Client: A histidine sits on a loop beside a stretch of strands in my target, an acyl dehydratase from Sulfobacillus, and I have a nanobody modelled against that surface.

The target sequence is: MFDRNFESFNVGDTYISSSRTIRPEDIDIFAEWSGDHYPLHTDETYAKSTRYGERILHGLGTLSISFGLIPLKAPEVIALYGLDHVRFLRPVTIGMAIHVRLVCTNLRHHEQGGIVQVHMTTEDHDGNPLMSAEITMLMRRQS

The starting nanobody is: QVQLQESGGGLVQPGGSLRLSCAASGTIYSDTLMGWYRQAPGKERELVASITGDDDTAYAESVEGRFTISRDNVKNTLYLQMNSLKPEDTAMYYCRDFDSGSWGQGTQVTVSS

Here is the predicted structure of the unmutated complex.
Amino acid sequence: MFDRNFESFNVGDTYISSSRTIRPEDIDIFAEWSGDHYPLHTDETYAKSTRYGERILHGLGTLSISFGLIPLKAPEVIALYGLDHVRFLRPVTIGMAIHVRLVCTNLRHHEQGGIVQVHMTTEDHDGNPLMSAEITMLMRRQS
Amino acid sequence: QVQLQESGGGLVQPGGSLRLSCAASGTIYSDTLMGWYRQAPGKERELVASITGDDDTAYAESVEGRFTISRDNVKNTLYLQMNSLKPEDTAMYYCRDFDSGSWGQGTQVTVSS
């Protein structure tokens, strides 16, 4: 998706990523790296007592993995400019296969490049939404 | 929960106009991204117009200059004004609230002589 210059984008352009299966290690790595040891993610006994019934991936862990499924290409990407309207819609559990679906929703000129806005939905293998976000990327313009 | 209901579709001659409406019920933020999609027979749904909470609009190349998206936040209604309609615009039209991921049931637009 973000592997070309600003002028190559059209509103309505779509991208569907490959799938990634969530492993217990993904949760443990995110908890250790981020410092977020909330027991819903890290304590099987506690998580079993909740309405979720098992450990779930951190919402921000899902966001991070989802962004990692999107192709980025230097030097076309200048910066991640913003995230808006991030929603965590369903729990993401161990063994779940997830992928992302993007649609380009807006294009604007910017002083230092081009603004490409996309809407991201992270989906399970059946296409049920797990999270969504609006991504704003500052992309390189043609010289 | 957001519920969406499209209306205003119908049969129209080439070069004609239609105005689609999408009534929203439930909790809608006035700053949420909304859009109109269409699906022609045998094709995937495609985004044709979007509007941000700041009323910034964007259009697919195939409809730019002919279609206008707008919203009325008092009535919680999204509109699509479609002018200079072509046979290629024949499709089921859906509105979408991107924040909730909700879709309407669709309204049929048919452009034929």

Consultant: That is the target's His85. Numbering runs sequentially along each chain, without an antibody scheme. All structures and binding effects here are computed, and none is a laboratory measurement. Each candidate is compared with the reference, meaning the best design so far.

Client: What about D31N in CDR1 with T52N in CDR2?

Consultant: The binder's Asp31 hydrogen-bonds through its backbone to the target's His85, while Thr52 has no steady contact. Predicted binding is improved, and this becomes the reference. Asn31 only grazes His85, Asn52 brushes the target's Asn106 and Gln117, and the binder's Asp56 loses its hydrogen bond to Asn106. These contacts do not explain the gain.

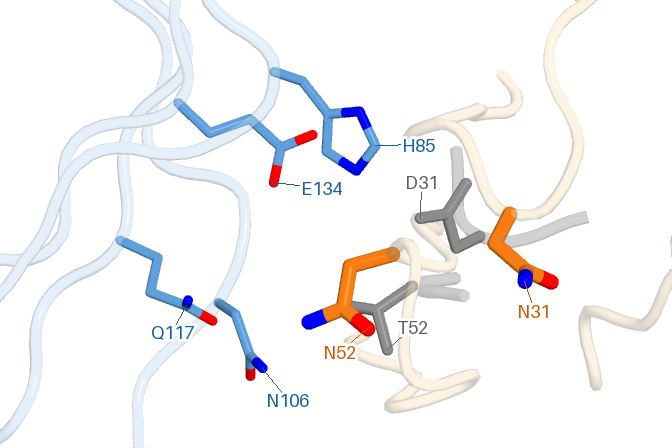
D31N and T52N near His85, Asn106, Gln117 and Glu134, with old side chains gray, new ones orange and target residues blue. In every panel, a dashed line is a polar contact in that particular model; the text follows the consensus of the predictions, so the two can differ.

Client: And D54K, T57D and A58G, all in CDR2?

Consultant: Asp54 has no steady partner, Thr57 grazes Asn106, and Ala58 rests against the target's Val11 and Asn106. The set is expected to help and is carried forward. The new contacts are all faint: Lys54 with the target's Asp84, Asp57 with Asn106, and Gly58 with Val11, Thr105 and Asn106. A positive charge near Asp84 plausibly suits better than a negative one, though no substitution is isolated.

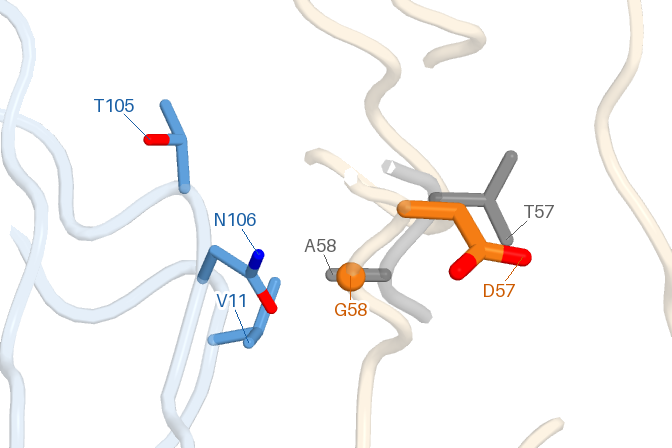
A58G and T57D beside the target's Val11, Thr105 and Asn106.

Client: How about S50G, D57N and Y59D in the same loop?

Consultant: Ser50 hydrogen-bonds to the backbone of the target's Thr105, while Asp57 and Tyr59 skim Asn106 and Val11, respectively. Predicted binding is sharply reduced, with no reliable placement of the nanobody. Glycine lacks serine's hydroxyl, so losing that bond to the strand is one possible cause.

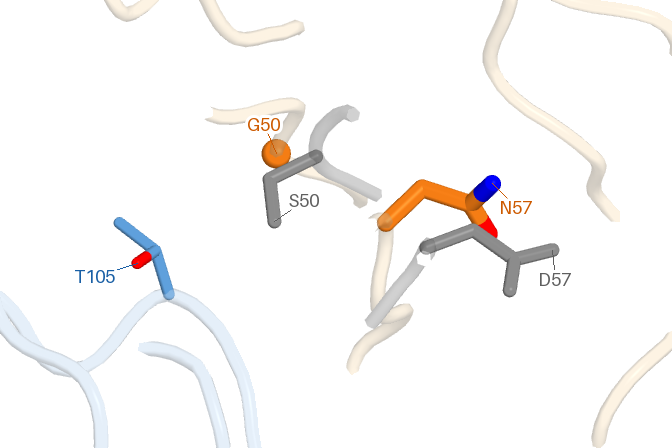
S50G and D57N, shown with the target's Thr105.

Client: What happens with S50F, D57E and F98I?

Consultant: Besides Ser50's hydrogen bond and Asp57's light touch, this alters CDR3's Phe98, which lies against the target's His119. The combination is expected to hurt badly, and the binding position is again uncertain. Phenylalanine may crowd the serine's site, and isoleucine lacks Phe98's flat ring, but their effects cannot be separated.

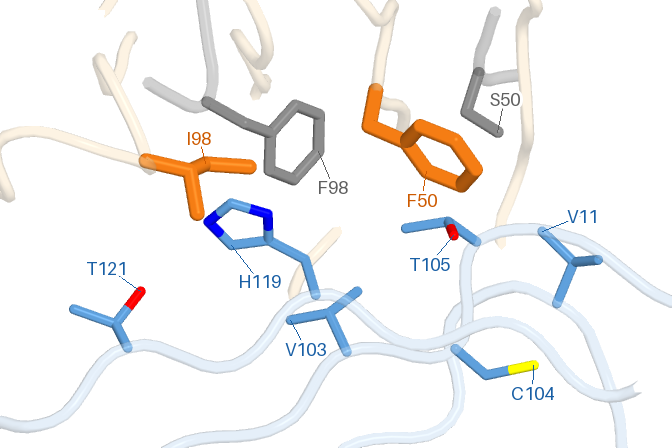
F98I and S50F near the target's Val11, Val103, Thr105 and His119.

Client: Suppose CDR1 takes N31D and T32N?

Consultant: In this comparison, Asn31's backbone hydrogen-bonds to His85, which Thr32 just brushes. Predicted binding is essentially unchanged, so the reference stays. Asp31 hydrogen-bonds to His85 and forms a salt bridge with the target's Arg87, while Asn32 remains peripheral. In CDR3, Phe98 gains contact with the target's Val103, and Asp99 with His85. The added charge pair may only repay the cost of displacing water.

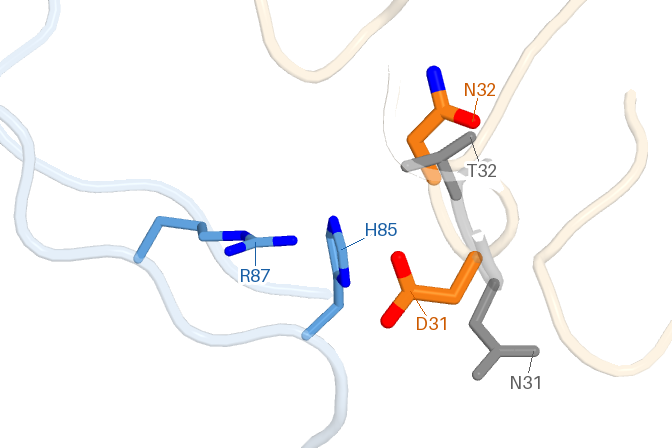
N31D and T32N beside the target's His85 and Arg87.

Client: And N31D and T32N together with F98L?

Consultant: The same His85 contacts are involved, plus Phe98's packing against His119. Here predicted binding is reduced. Asp31 and Asn32 both hydrogen-bond to His85, Asp31 pairs with Arg87, and Leu98 still meets His119. Asp99 trades its salt bridge with Arg87 for a hydrogen bond to His119. Only F98L distinguishes this from the previous candidate, suggesting that an aromatic ring suits the histidine better than leucine does.

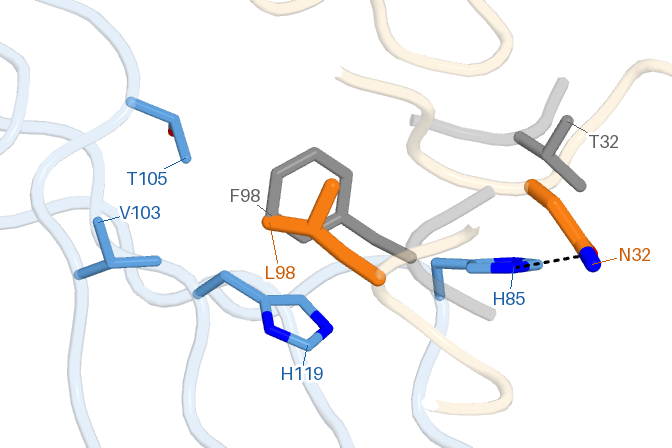
F98L and T32N with the target's His85, Val103, Thr105 and His119.

Client: What about D57T with F98L?

Consultant: Asp57 lightly touches Asn106, and Phe98 sits against His119. Expect this pair to hurt considerably. Thr57 and Leu98 keep those contacts, and Asp99 again swaps Arg87 for His119. The missing ring probably contributes, but the contacts do not account for so large a drop.

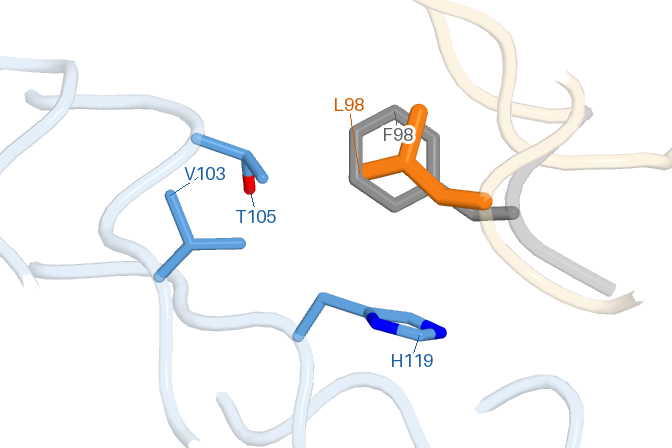
F98L near the target's Val103, Thr105 and His119.

Client: How do L33P in CDR1 and G53A and D55G in CDR2 fare?

Consultant: Leu33 lies against the target's Thr105, His119 and Glu134, and neither Gly53 nor Asp55 has a steady contact. Predicted binding is improved, making this the reference. Pro33 nestles against His85, His119 and Glu134. Ala53 meets His85 and hydrogen-bonds through its backbone to Glu134, while Gly55 stays free.

Nearby, Asn52 now contacts Glu134, Lys54 settles against Asp84, and Asp56 hydrogen-bonds to Gln117. The framework's Leu47 leaves Thr105, and Asp99 loses its Arg87 salt bridge. Compact side chains may let CDR2 sit closer, though the credit belongs to the set.

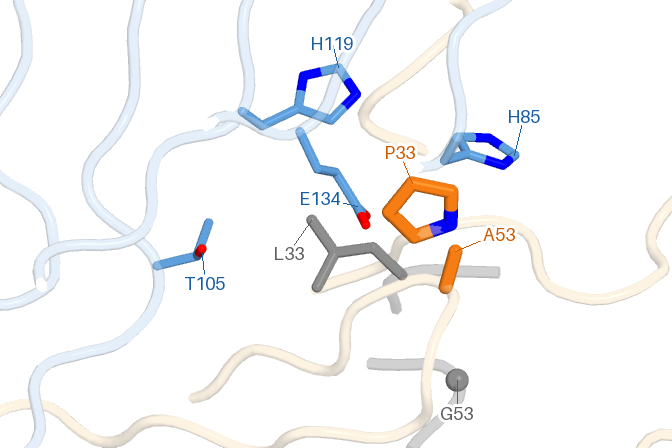
L33P and G53A among the target's His85, Thr105, His119 and Glu134.

Client: What of A53V with Y59H?

Consultant: Ala53 has its His85 contact and backbone bond to Glu134, and Tyr59 skims Val11. The pair is expected to hurt. Val53 keeps His85 but loses the Glu134 bond, and His59 stays marginal. Asp57 gains a backbone hydrogen bond to Asn106, while Asp99 loses its bond to His119. A branched side chain may push the backbone away from the glutamate.

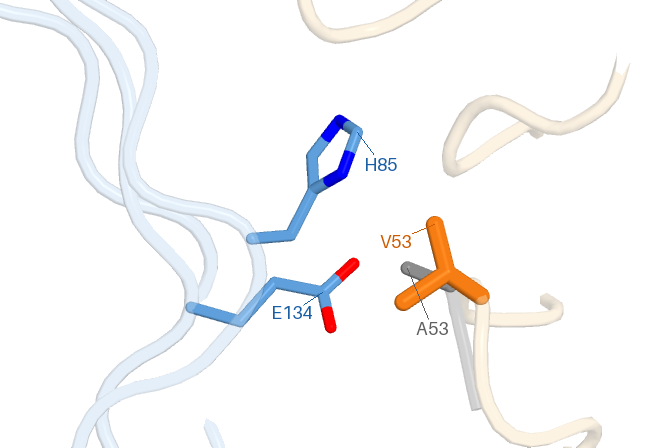
A53V beside the target's His85 and Glu134.

Client: And A53V with N31D and, in CDR3, S100T?

Consultant: Ala53 meets His85 and Glu134, Asn31 now just grazes His85, and Ser100 brushes the target's Pro129. Predicted binding is reduced. Asp31 and Thr100 make only faint contacts. Phe98 gains a backbone hydrogen bond to His119, but Asp56 loses Gln117, and Val53 again lacks the Glu134 bond. That repeated loss points toward valine fitting poorly.

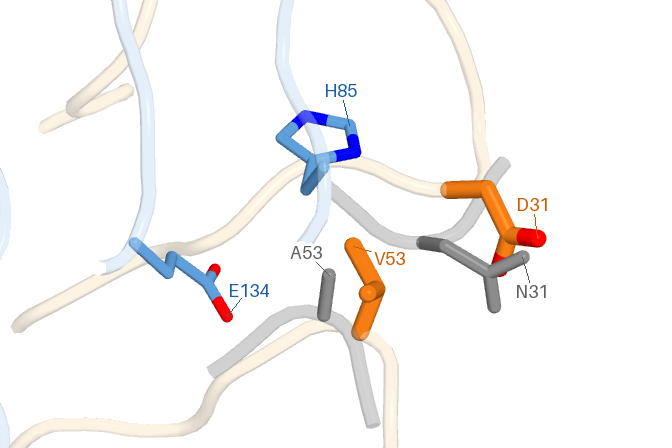
A53V and N31D near the target's His85 and Glu134.

Client: What do P33L, K54D and S100T do?

Consultant: Pro33 touches His85, His119 and Glu134, Lys54 forms a salt bridge with Asp84, and Ser100 brushes Pro129. These substitutions are expected to hurt. Leu33 retains only His119, while Asp54 and Thr100 have no steady partners. Asn52 and Ala53 lose their hold on Glu134, and Ala53 leaves His85, despite gains at Asn31, Leu47 and Asp57. Repulsion from Asp84 and leucine's extra reach could both displace CDR2.

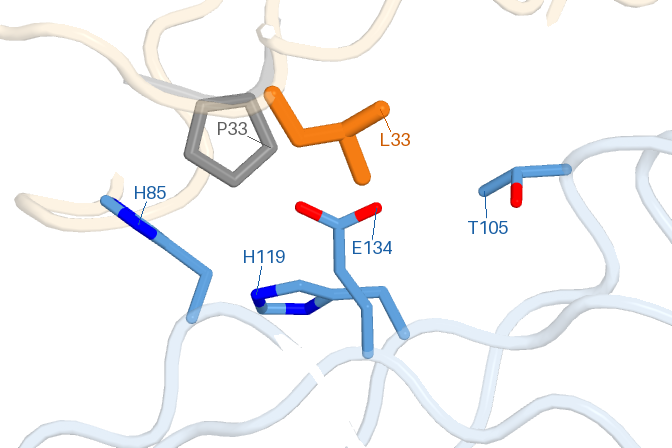
P33L with the target's His85, Thr105, His119 and Glu134.

Client: How about N52V, D56L and Y59T?

Consultant: Asn52 rests against Glu134, Asp56 hydrogen-bonds to Gln117, and Tyr59 skims Val11. Predicted binding is greatly reduced, and no dependable arrangement emerges. Valine and leucine side chains cannot hydrogen-bond, so they may be poor neighbours for this polar patch.

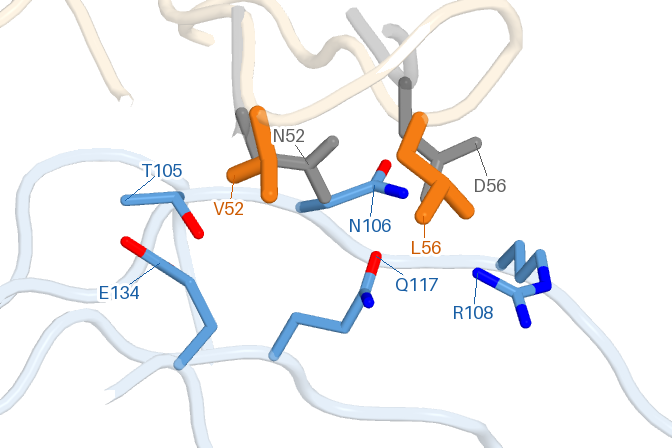
N52V and D56L near the target's Asn106, Gln117 and Glu134.

Client: And A53M, D57I and Y59R?

Consultant: Ala53 engages His85 and Glu134, while Asp57 and Tyr59 lightly touch Asn106 and Val11. This candidate is expected to hurt. Ile57 and Arg59 keep the faint contacts, and Met53 meets His85 without the backbone bond to Glu134. As with valine, the likely problem is limited room, although neither substitution appears alone.

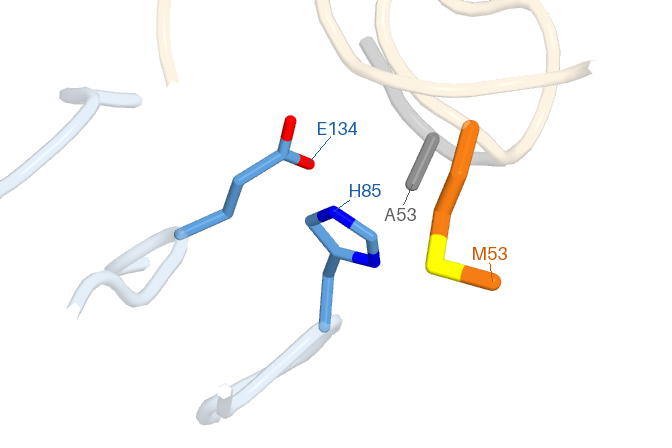
A53M beside the target's His85 and Glu134.

Client: What about N52F, D56T and Y59G?

Consultant: The old contacts are Asn52 with Glu134, Asp56 with Gln117 and, faintly, Tyr59 with Val11. Predicted binding is reduced by a wide margin, leaving the nanobody's placement unclear. Phenylalanine may be too bulky and nonpolar here, and threonine may not reproduce aspartate's bond. Losing Tyr59 could also affect the nanobody's own structure.

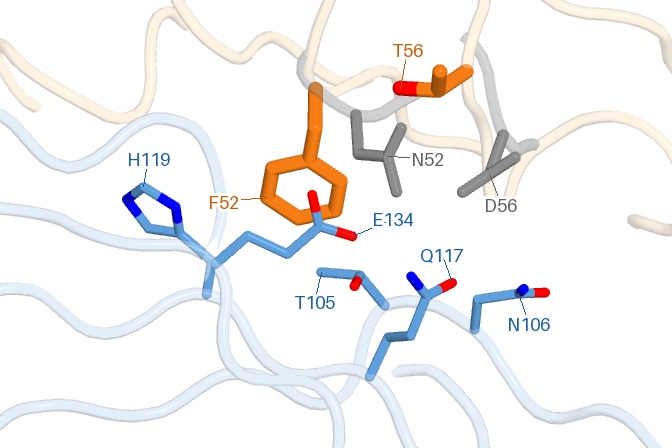
N52F and D56T near the target's Asn106, Gln117, His119 and Glu134.

Client: And P33Y with F98S?

Consultant: Pro33 fits against His85, His119 and Glu134, and Phe98 covers Thr105 and His119. The pair is expected to hurt severely, with no trustworthy binding geometry. Tyrosine may overfill the proline's space, while serine would leave the phenylalanine's space largely empty.

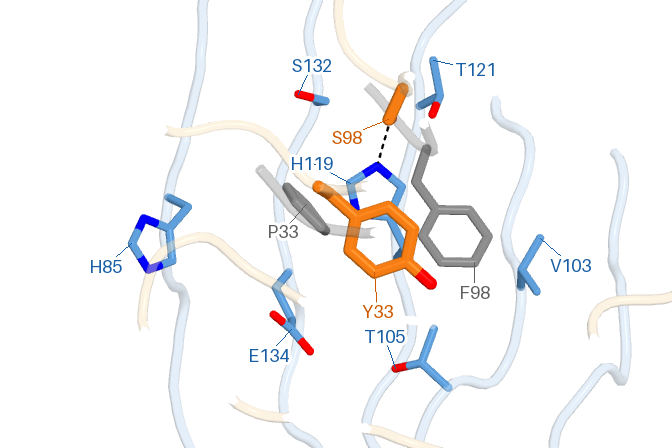
P33Y and F98S among the target's His85, Thr105, His119 and Glu134.

Client: Which design is best overall?

Consultant: The reference carrying D31N, L33P, T52N, G53A, D54K, D55G, T57D and A58G. Its predicted binding is much improved over the start, and its interface is modelled with confidence.

Its sequence is: QVQLQESGGGLVQPGGSLRLSCAASGTIYSNTPMGWYRQAPGKERELVASINAKGDDGYAESVEGRFTISRDNVKNTLYLQMNSLKPEDTAMYYCRDFDSGSWGQGTQVTVSS

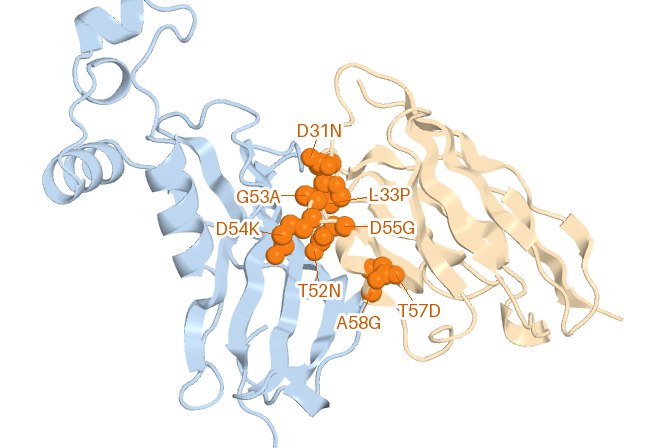
The final complex, with the target pale blue, the binder pale orange and side chains that differ from the start as orange spheres.

Client: So what does this target want from a binder?

Consultant: The predictions favor compact residues around the target's His85 and Glu134: proline at binder position 33 and alanine at 53, whose backbone bonds to the glutamate. They favor an aromatic ring at 98 against His119 and Thr105, and a positive charge at 54 facing Asp84.

Small polar side chains supply much of the rest, with Ser50 bonding to Thr105's backbone, Asn52 beside Glu134, Asp56 bonding to Gln117, and Asp99 bonding to His85, His119 and Ser132. Leu47 adds packing against the target's Val11 and Gly12. A salt bridge to Arg87 appears dispensable.

Most of these preferences are inferred from grouped substitutions. With that caution, the predictions favor avoiding extra bulk at 33 and 53, a negative charge at 54, loss of the hydroxyl at 50, hydrophobic replacements at 52 and 56, and removal of the ring at 98.